Biochemist: The target is a cupin domain protein from Alphaproteobacteria.

Target sequence: MKCLRIYATTDGESHFDEIELPTTKRSVHPDAVAFDVTASYPASRVRLTHIPAGMREVAWHTVPEPVLTVRLDGSVDYETSDGEVRHVAAGNFVLVTDTHGKGHLSRHSPAAQTVIWISLPNGFDFPET

Starting minibinder sequence: EDDYDIRIARNDDFTLLFIYDENYGNLTIYVIKDGKVTPVVFEDVDDDDEYEIFDELLKELER

Predicted starting complex, target first:
């Protein structure tokens, strides 16, 4: 299972990459549709944030700790300091881990949107068994 | 301390984001399909009850 990531290198530049989450197949019984299921990961905080309509841009910033984000609606263009831009639609995950350096820039779609923010102190490292 | 556990499940049709609140025993599942994200909430959930919760969610998705 693939997840987009924003990360920072020791020089303070931010970048995109893609991480692979280990999965196992699970179904409720032999005849049910199977899912690819991750391990459980500890999270310290979950919140829903409201981005008002017309908030076009959030200035360059870092995050205080690794955060998994999912938009309920709308979209964002993330820009990293290396000049890359990625468009993220509703329902797509981004693990944001640039806790130092130049950070990233966010450009929102015009309508108001709601984003799930999940603080993952260890990112997708150290899953629970 | 970590107050939540998260898990992601995916098949060809759905992505499911599980958020379990360890303090209150609430499980929220965000059902992600075709760019739409819809919450389903289960209360008084034992953390061992993964299969039962999965079966309940499948019933709701068929409605």
């Amino acid at each position: 299972m693939k997840c987009l990531r924003i990360y920072a290198t020791t020089d303070g530049e931010s970048h995109f990459d893609e991480i692979e989450l280990p999965t196992t197949k699970r179904s409720v019984h032999p005849d049910a549709v199977a899912f690819d299921v991750t391990a459980s990961y500890p999270a310290s905080r979950v919140r829903l944030t409201h981005i008002p309509a017309g908030m076009r841009e959030v200035a360059w910033h870092t995050v205080p700790e690794p955060v998994l984000t999912v938009r309920l609606d709308g979209s964002v263009d993330y820009e990293t300091s290396d000049g890359e831009v990625r468009h993220v639609a509703a329902g797509n995950f981004v693990l944001v881990t640039d806790t130092h350096g130049k950070g990233h820039l966010s450009r929102h779609s015009p309508a108001a949107q709601t984003v799930i923010w999940i603080s993952l102190p260890n990112g997708f490292d150290f899953p629970e068994t | 301390e970590d107050d939540y556990d998260i898990r992601i499940a995916r098949n060809d049709d759905f992505t499911l984001l599980f958020i379990y609140d360890e303090n209150y025993g609430n499980l929220t599942i965000y059902v992600i399909k075709d760019g739409k994200v819809t919450p389903v909430v289960f209360e008084d959930v034992d953390d061992d009850d993964e299969y039962e919760i999965f079966d309940e969610l499948l019933k709701e998705l068929e409605r």

All structures and binding effects discussed here are computed predictions, not measurements. What does Asp3→Ser/Arg10→Lys do to the binder?

Structural biologist: The predicted effect is neutral. Lys10, in the binder's first strand, preserves arginine's contact with target Met1 and its backbone hydrogen bond to target Asp36. Ser3 loses a backbone bond to target Ala43, with no evident net cost. The starting design remains the incumbent, the best so far.

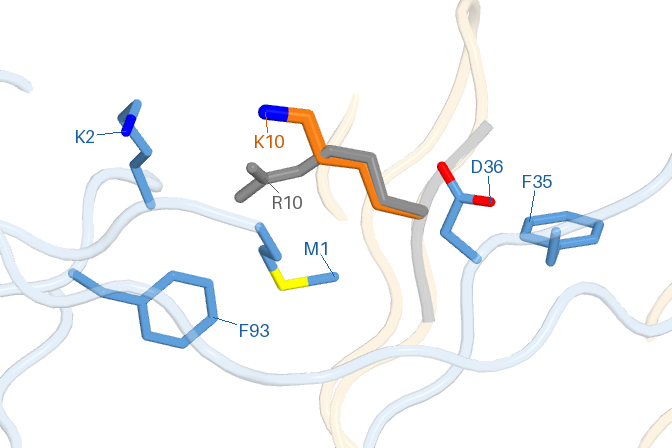
Arg10→Lys, with the old side chain gray, the new one orange and target residues, including Met1 and Asp36, blue. Throughout, dashed lines are the polar contacts of just the one model drawn; some don't hold up in repeat predictions, and the text doesn't count them.

Biochemist: What about Asp5→Ile/Ile6→Leu?

Structural biologist: Expected binding is about the same. Ile5 removes a negative charge near target Glu128 and rests against target Ser40. Leu6 keeps the backbone bond to target Tyr41, but trades packing against the target's Tyr41 and Ile118 for Phe124.

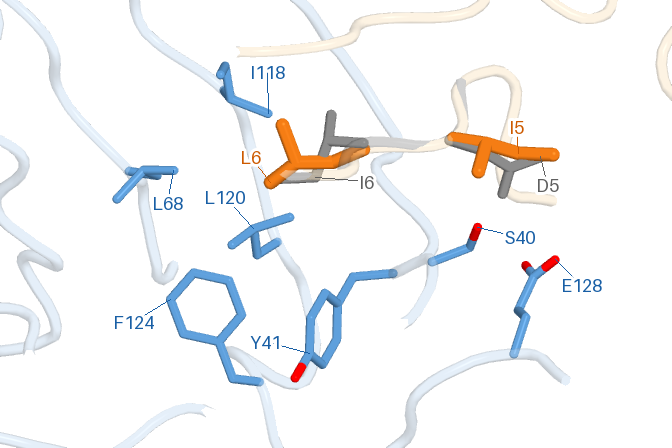
Asp5→Ile/Ile6→Leu near target Ser40, Tyr41, Phe124 and Glu128.

Biochemist: And Glu1→Thr/Ile6→Leu/Phe54→Tyr/Asp55→Leu?

Structural biologist: Again the predicted effect is neutral. Leu6 makes the same trade, and Thr1 only grazes target Ser44. In the binder's helix, Tyr54 adds contact with target Val28, which Leu55 touches as aspartate does.

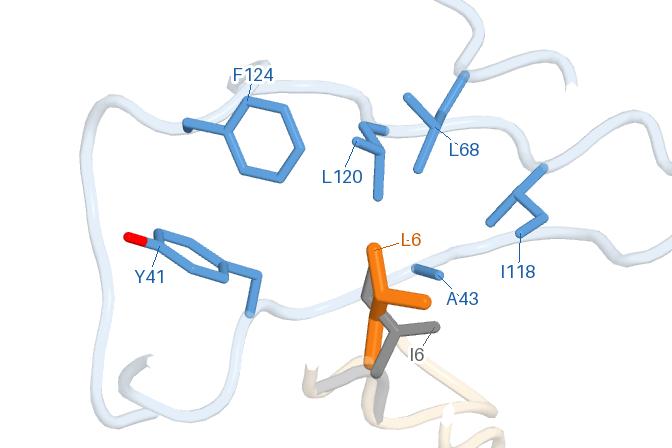
Ile6→Leu among target Tyr41, Ile118, Leu120 and Phe124.

Biochemist: How does Ile19→His/Glu50→Ser fare?

Structural biologist: It is expected to be a much weaker binder. In the second strand, Ile19 lies against target Val46 and Ile118, while histidine reaches only Val46. Binder Asp3 and Tyr4 also lose contacts. Position 50 has no stable partner either way, so the likelier cause is a polar ring on a hydrophobic patch.

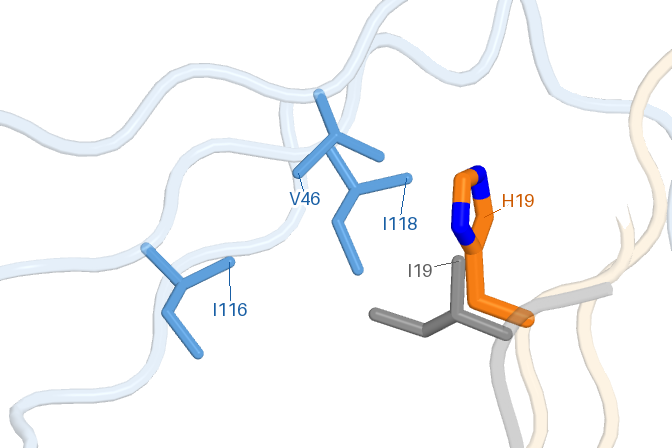
Ile19→His beside target Val46, Ile116 and Ile118.

Biochemist: What happens with Arg7→Asn/Ile8→His/Leu17→Trp/Ile19→Leu?

Structural biologist: The predicted effect is strongly negative, and the binder cannot be placed reliably, so its new contacts are unknown. In the incumbent, Ile8, Leu17 and Ile19 together cover the target's Met1, Val46, Phe93 and Ile118. Added polarity and bulk may spoil that fit, but no single change can be blamed.

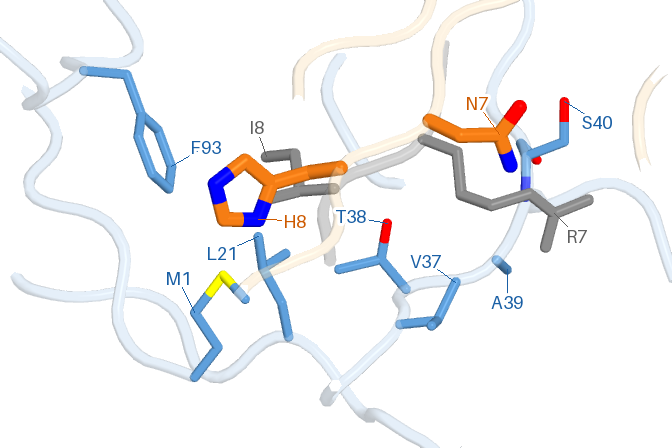
Arg7→Asn/Ile8→His with target Met1, Thr38, Ser40 and Phe93.

Biochemist: And Asp2→Tyr/Tyr4→Glu/Phe14→Leu/Leu17→Ala?

Structural biologist: Far weaker binding is expected. Glu4 keeps its backbone bond but loses the ring's packing along target Ser44, Arg45 and Val46. Ala17 gives up target Ile118 and scarcely reaches Phe93. Tyr2 and Leu14 still touch the target, so lost nonpolar surface at positions 4 and 17 is a plausible explanation.

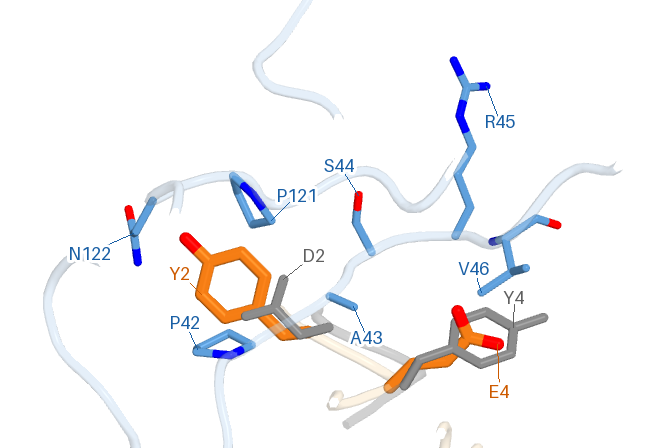
Asp2→Tyr/Tyr4→Glu along target Pro42 through Val46.

Biochemist: What does Ile8→Leu/Glu50→Met do?

Structural biologist: Predicted binding is essentially unchanged. Like isoleucine, Leu8 sits against target Met1 and Phe93 and bonds through its backbone to target Thr38, suggesting that either aliphatic shape fits. Met50 finds no lasting contact.

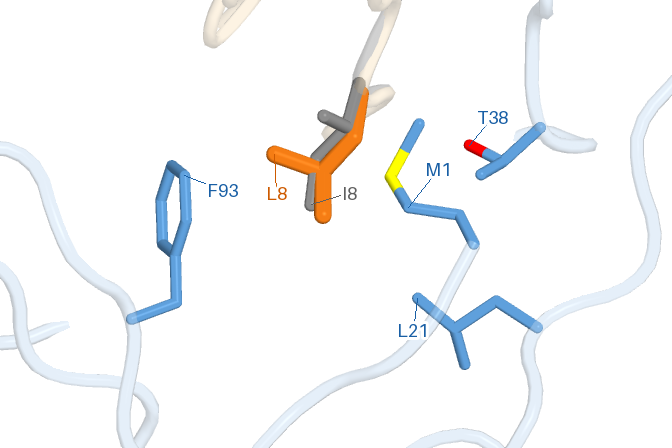
Ile8→Leu near target Met1, Thr38 and Phe93.

Biochemist: How about Arg7→Lys/Ile8→Lys?

Structural biologist: The predicted effect is negative. Lys7 loses arginine's packing against target Val37, Ala39 and Ser40 and its hydrogen bond to Thr38, and sits near the similarly charged target Arg26. Lys8 retains its contacts but brings a charge to a nonpolar patch. Either could be costly.

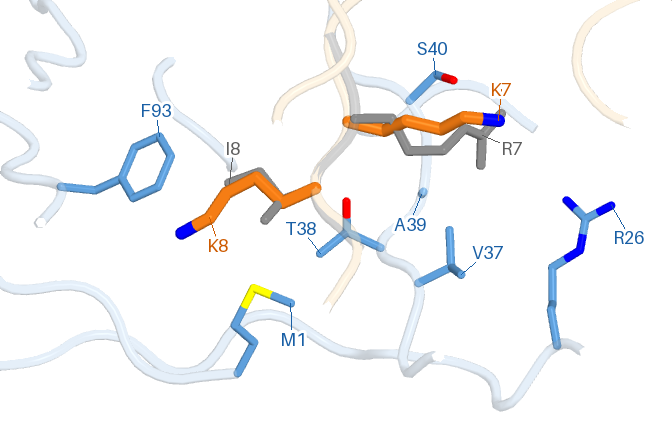
Arg7→Lys/Ile8→Lys with target Met1, Arg26, Thr38 and Phe93.

Biochemist: And Asp2→Leu/Tyr4→Phe/Asp5→Gly/Phe54→Tyr?

Structural biologist: This variant is expected to bind about as well as the incumbent, still the starting design. Phe4 reproduces tyrosine's contacts, so the hydroxyl looks dispensable. Leu2 reaches target Pro121 and Tyr54 reaches target Val28, while Gly5 only skims the surface.

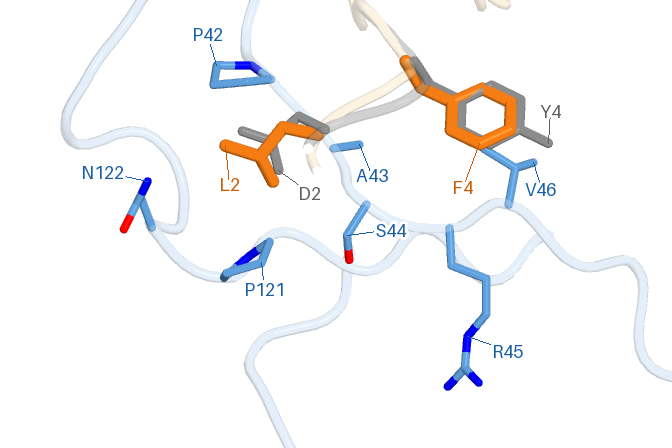
Asp2→Leu/Tyr4→Phe beside target Pro42 through Val46 and Pro121.

Biochemist: What about Tyr4→Phe/Glu22→Lys/Ile32→Phe/Glu62→Gln?

Structural biologist: It is expected to be a stronger binder, and becomes the incumbent with all four changes. In a binder loop, Lys22 replaces a like-charge encounter with a salt bridge to target Glu128. Phe32, in the third strand, leaves target Phe93 for Val70 and Leu72 while keeping Gly91. In the helix, Gln62 gains a hydrogen bond to the backbone of target Val33. Phe4 has unchanged contacts, so the gain probably lies among the other three.

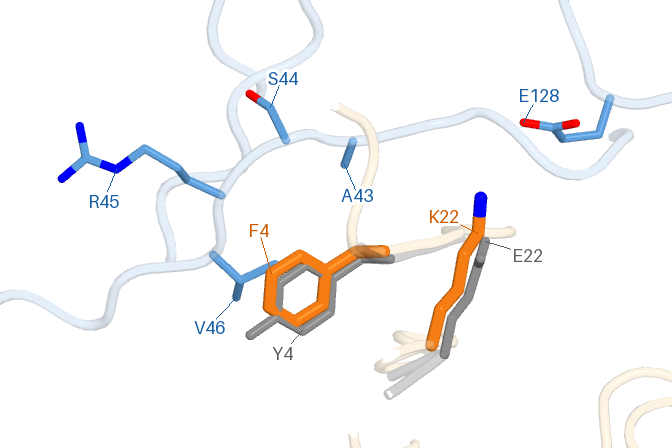
Tyr4→Phe/Glu22→Lys with target Ala43 through Val46 and Glu128.

Biochemist: On that background, what does Glu1→Ser/Arg7→Ile do?

Structural biologist: The predicted effect is positive, and both changes carry into the new incumbent. The contacts do not readily explain it. Ser1 hardly touches the target, and Ile7 keeps only target Ser40 of arginine's partners. Binder Ile6 shifts its packing from target Tyr41 to Ala43. A beta-branched residue might favor the strand conformation, but that is conjecture.

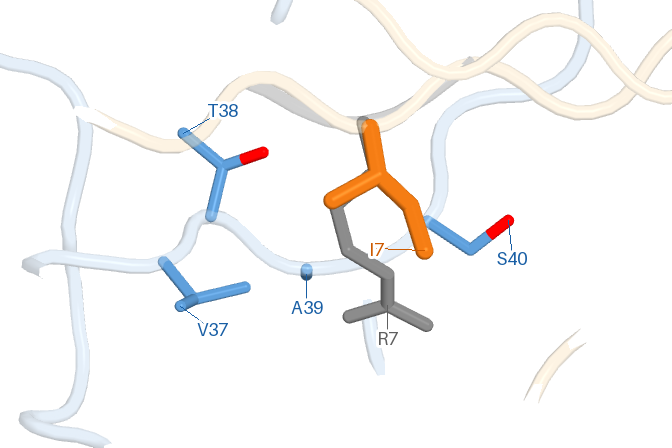
Arg7→Ile alongside target Val37 through Ser40.

Biochemist: How does Asp5→Phe/Asn11→Ser compare?

Structural biologist: Weaker binding is expected. Phe5, like aspartate, makes only glancing contacts, so its ring probably stays exposed. The shorter Ser11, in the loop after the first strand, keeps target Phe35 but loses Val33. Binder Ile6 also slips off target Ala43.

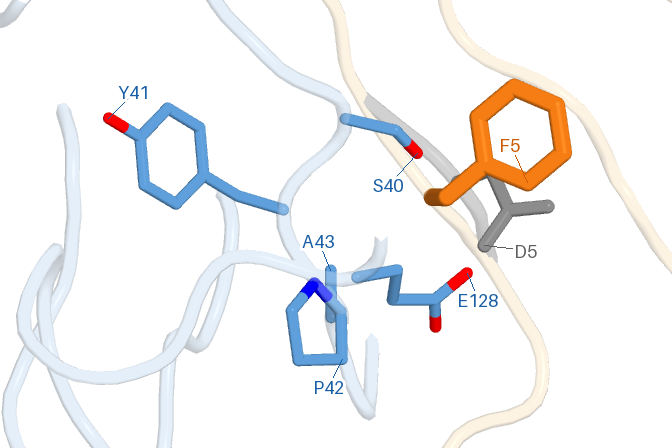
Asp5→Phe near target Ser40 through Ala43 and Glu128.

Biochemist: And Asp5→Asn/Asn11→Gln/Tyr30→Asn/Gln62→Leu?

Structural biologist: Here the predicted effect is negative. Asn5 gains hydrogen bonds to target Ser40 and Glu128, and Gln11 adds target Ala34. However, Asn30 loses most of the ring's contact with target Leu72 and Ile116, and Leu62 gives up the bond to target Val33 and the packing against Phe35. Those losses seem to outweigh the gains.

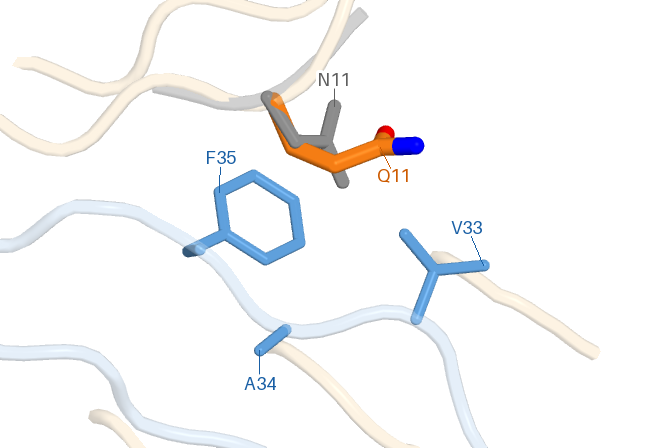
Asn11→Gln beside target Val33, Ala34 and Phe35.

Biochemist: What comes of Ile7→Val/Leu16→Tyr/Tyr30→Phe/Asp55→Ser?

Structural biologist: This variant is expected to be a weaker binder. The first three positions keep their partners, but Ser55 loses the salt bridge that the incumbent's Asp55 makes with target Arg26. Binder Phe14 and Leu58 leave target Phe35, while residues earlier in the helix meet target Ser27 and Val28, suggesting that the helix shifts.

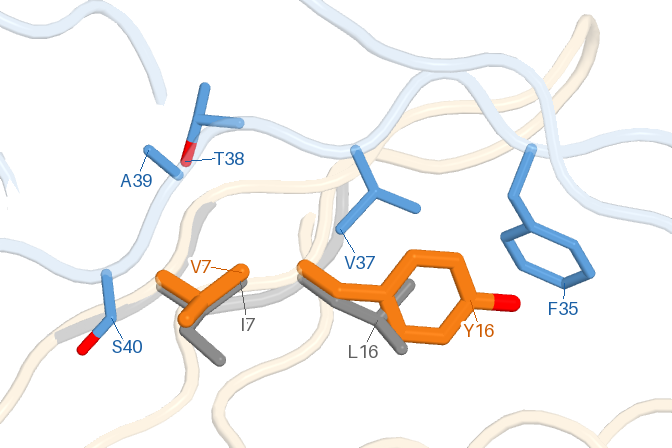
Ile7→Val/Leu16→Tyr with target Phe35, Val37 and Ser40.

Biochemist: What about Asp2→Met/Ile8→His/Ala9→Tyr/Leu61→Ile?

Structural biologist: A large negative effect is predicted, although Met2 and Tyr9 both touch more of the target. His8 keeps its contacts but sets a polar ring against target Met1 and Phe93. Tyr9 may crowd target Phe35, which position 61 no longer reaches. Every variant with a polar residue at position 8 fares poorly, though always alongside other changes.

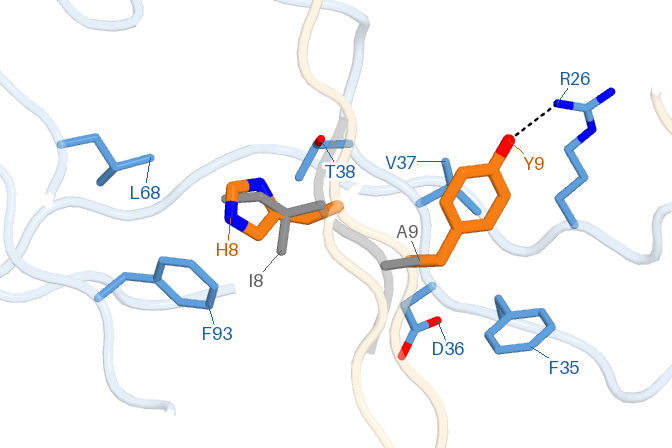
Ile8→His/Ala9→Tyr among target Phe35, Val37, Thr38 and Phe93.

Biochemist: And Asp5→Phe/Glu52→Lys?

Structural biologist: Binding is expected to weaken. Phe5 again only brushes the target, and binder Ile6 again loses target Ala43. Position 52, in the helix, has no stable contact before or after, though reversing its charge could act indirectly.

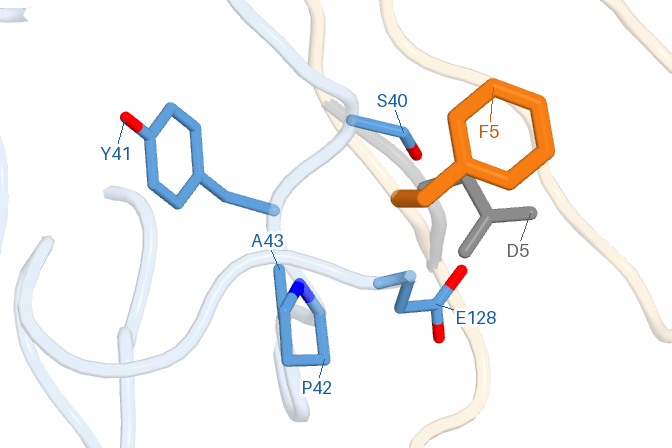
Asp5→Phe with target Ser40, Tyr41, Pro42 and Glu128.

Biochemist: How does Asn11→Ser/Tyr30→Phe fare?

Structural biologist: Its predicted effect is negative. Ser11 again loses target Val33, while Phe30 retains target Leu72 and Ile116. The shorter loop side chain is the visible suspect, but the missing tyrosine hydroxyl may matter too.

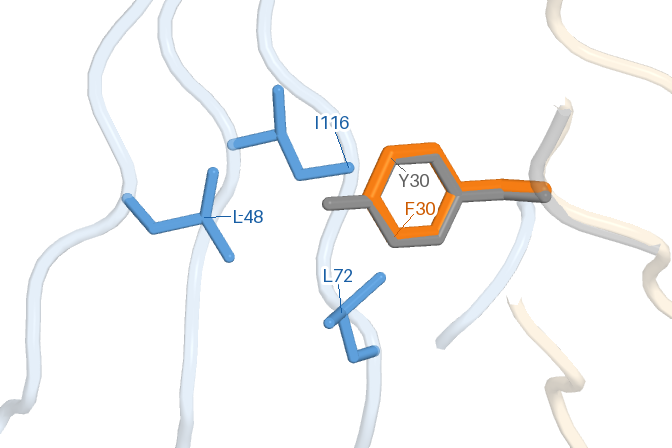
Tyr30→Phe beside target Leu48, Leu72 and Ile116.

Biochemist: And Asp5→Phe/Tyr30→Phe?

Structural biologist: That is also expected to be a weaker binder. Phe30 keeps its partners, Phe5 finds no firm ones, and binder Ile6 exchanges target Ala43 for Leu120. Loss of that Ala43 contact accompanies every Phe5 variant, hinting that the ring disturbs its neighbor.

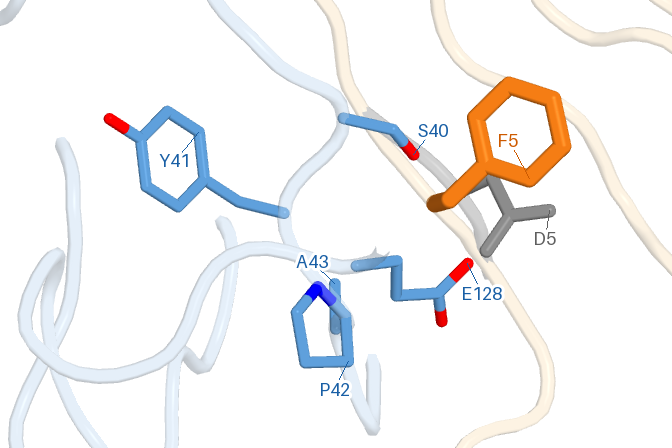
Asp5→Phe alongside target Ser40 through Ala43 and Glu128.

Biochemist: Which design comes out best overall?

Structural biologist: The incumbent carrying Glu1→Ser/Tyr4→Phe/Arg7→Ile/Glu22→Lys/Ile32→Phe/Glu62→Gln. It is expected to be a stronger binder than the starting design, and its interface is modelled with confidence.

Final sequence: SDDFDIIIARNDDFTLLFIYDKNYGNLTIYVFKDGKVTPVVFEDVDDDDEYEIFDELLKELQR

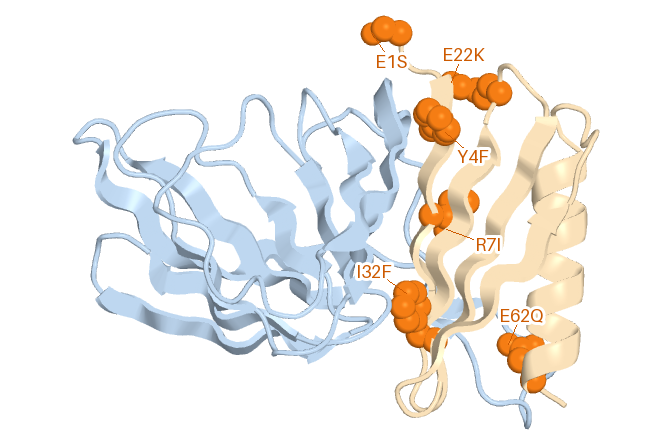
The whole final complex, with the target pale blue, the binder pale orange and side chains that differ from the start as orange spheres.

Biochemist: So what does this target want from a binder?

Structural biologist: The predictions favor a first strand that pairs, backbone to backbone, with the target's Asp36, Thr38, Tyr41 and Ala43, supported by hydrophobic side chains. That means an aromatic ring at binder position 4, aliphatic residues at 6 and 8, and Leu17 and Ile19 over the target's Phe93, Ile118 and Val46. Binder Tyr30 and Phe32 cover the patch around target Leu72, while binder Asn11, Phe14, Leu16, Leu58 and Leu61 surround target Phe35.

At the edges they favor complementary polar groups: Lys22 for target Glu128, Asp55 for target Arg26, and Gln62 for the backbone of target Val33. The Lys22 salt bridge is less certain, since it is not among the final model's firm contacts. Isoleucine at 7 is favored together with Ser1, for unclear reasons.

They disfavor polar or charged residues at binder positions 8 and 19, loss of the rings at 4 and 30, shortened side chains at 11 and 17, bulky rings at 5 and 9, and phenylalanine in place of Tyr30. Because every variant combines changes, each of these preferences remains an inference.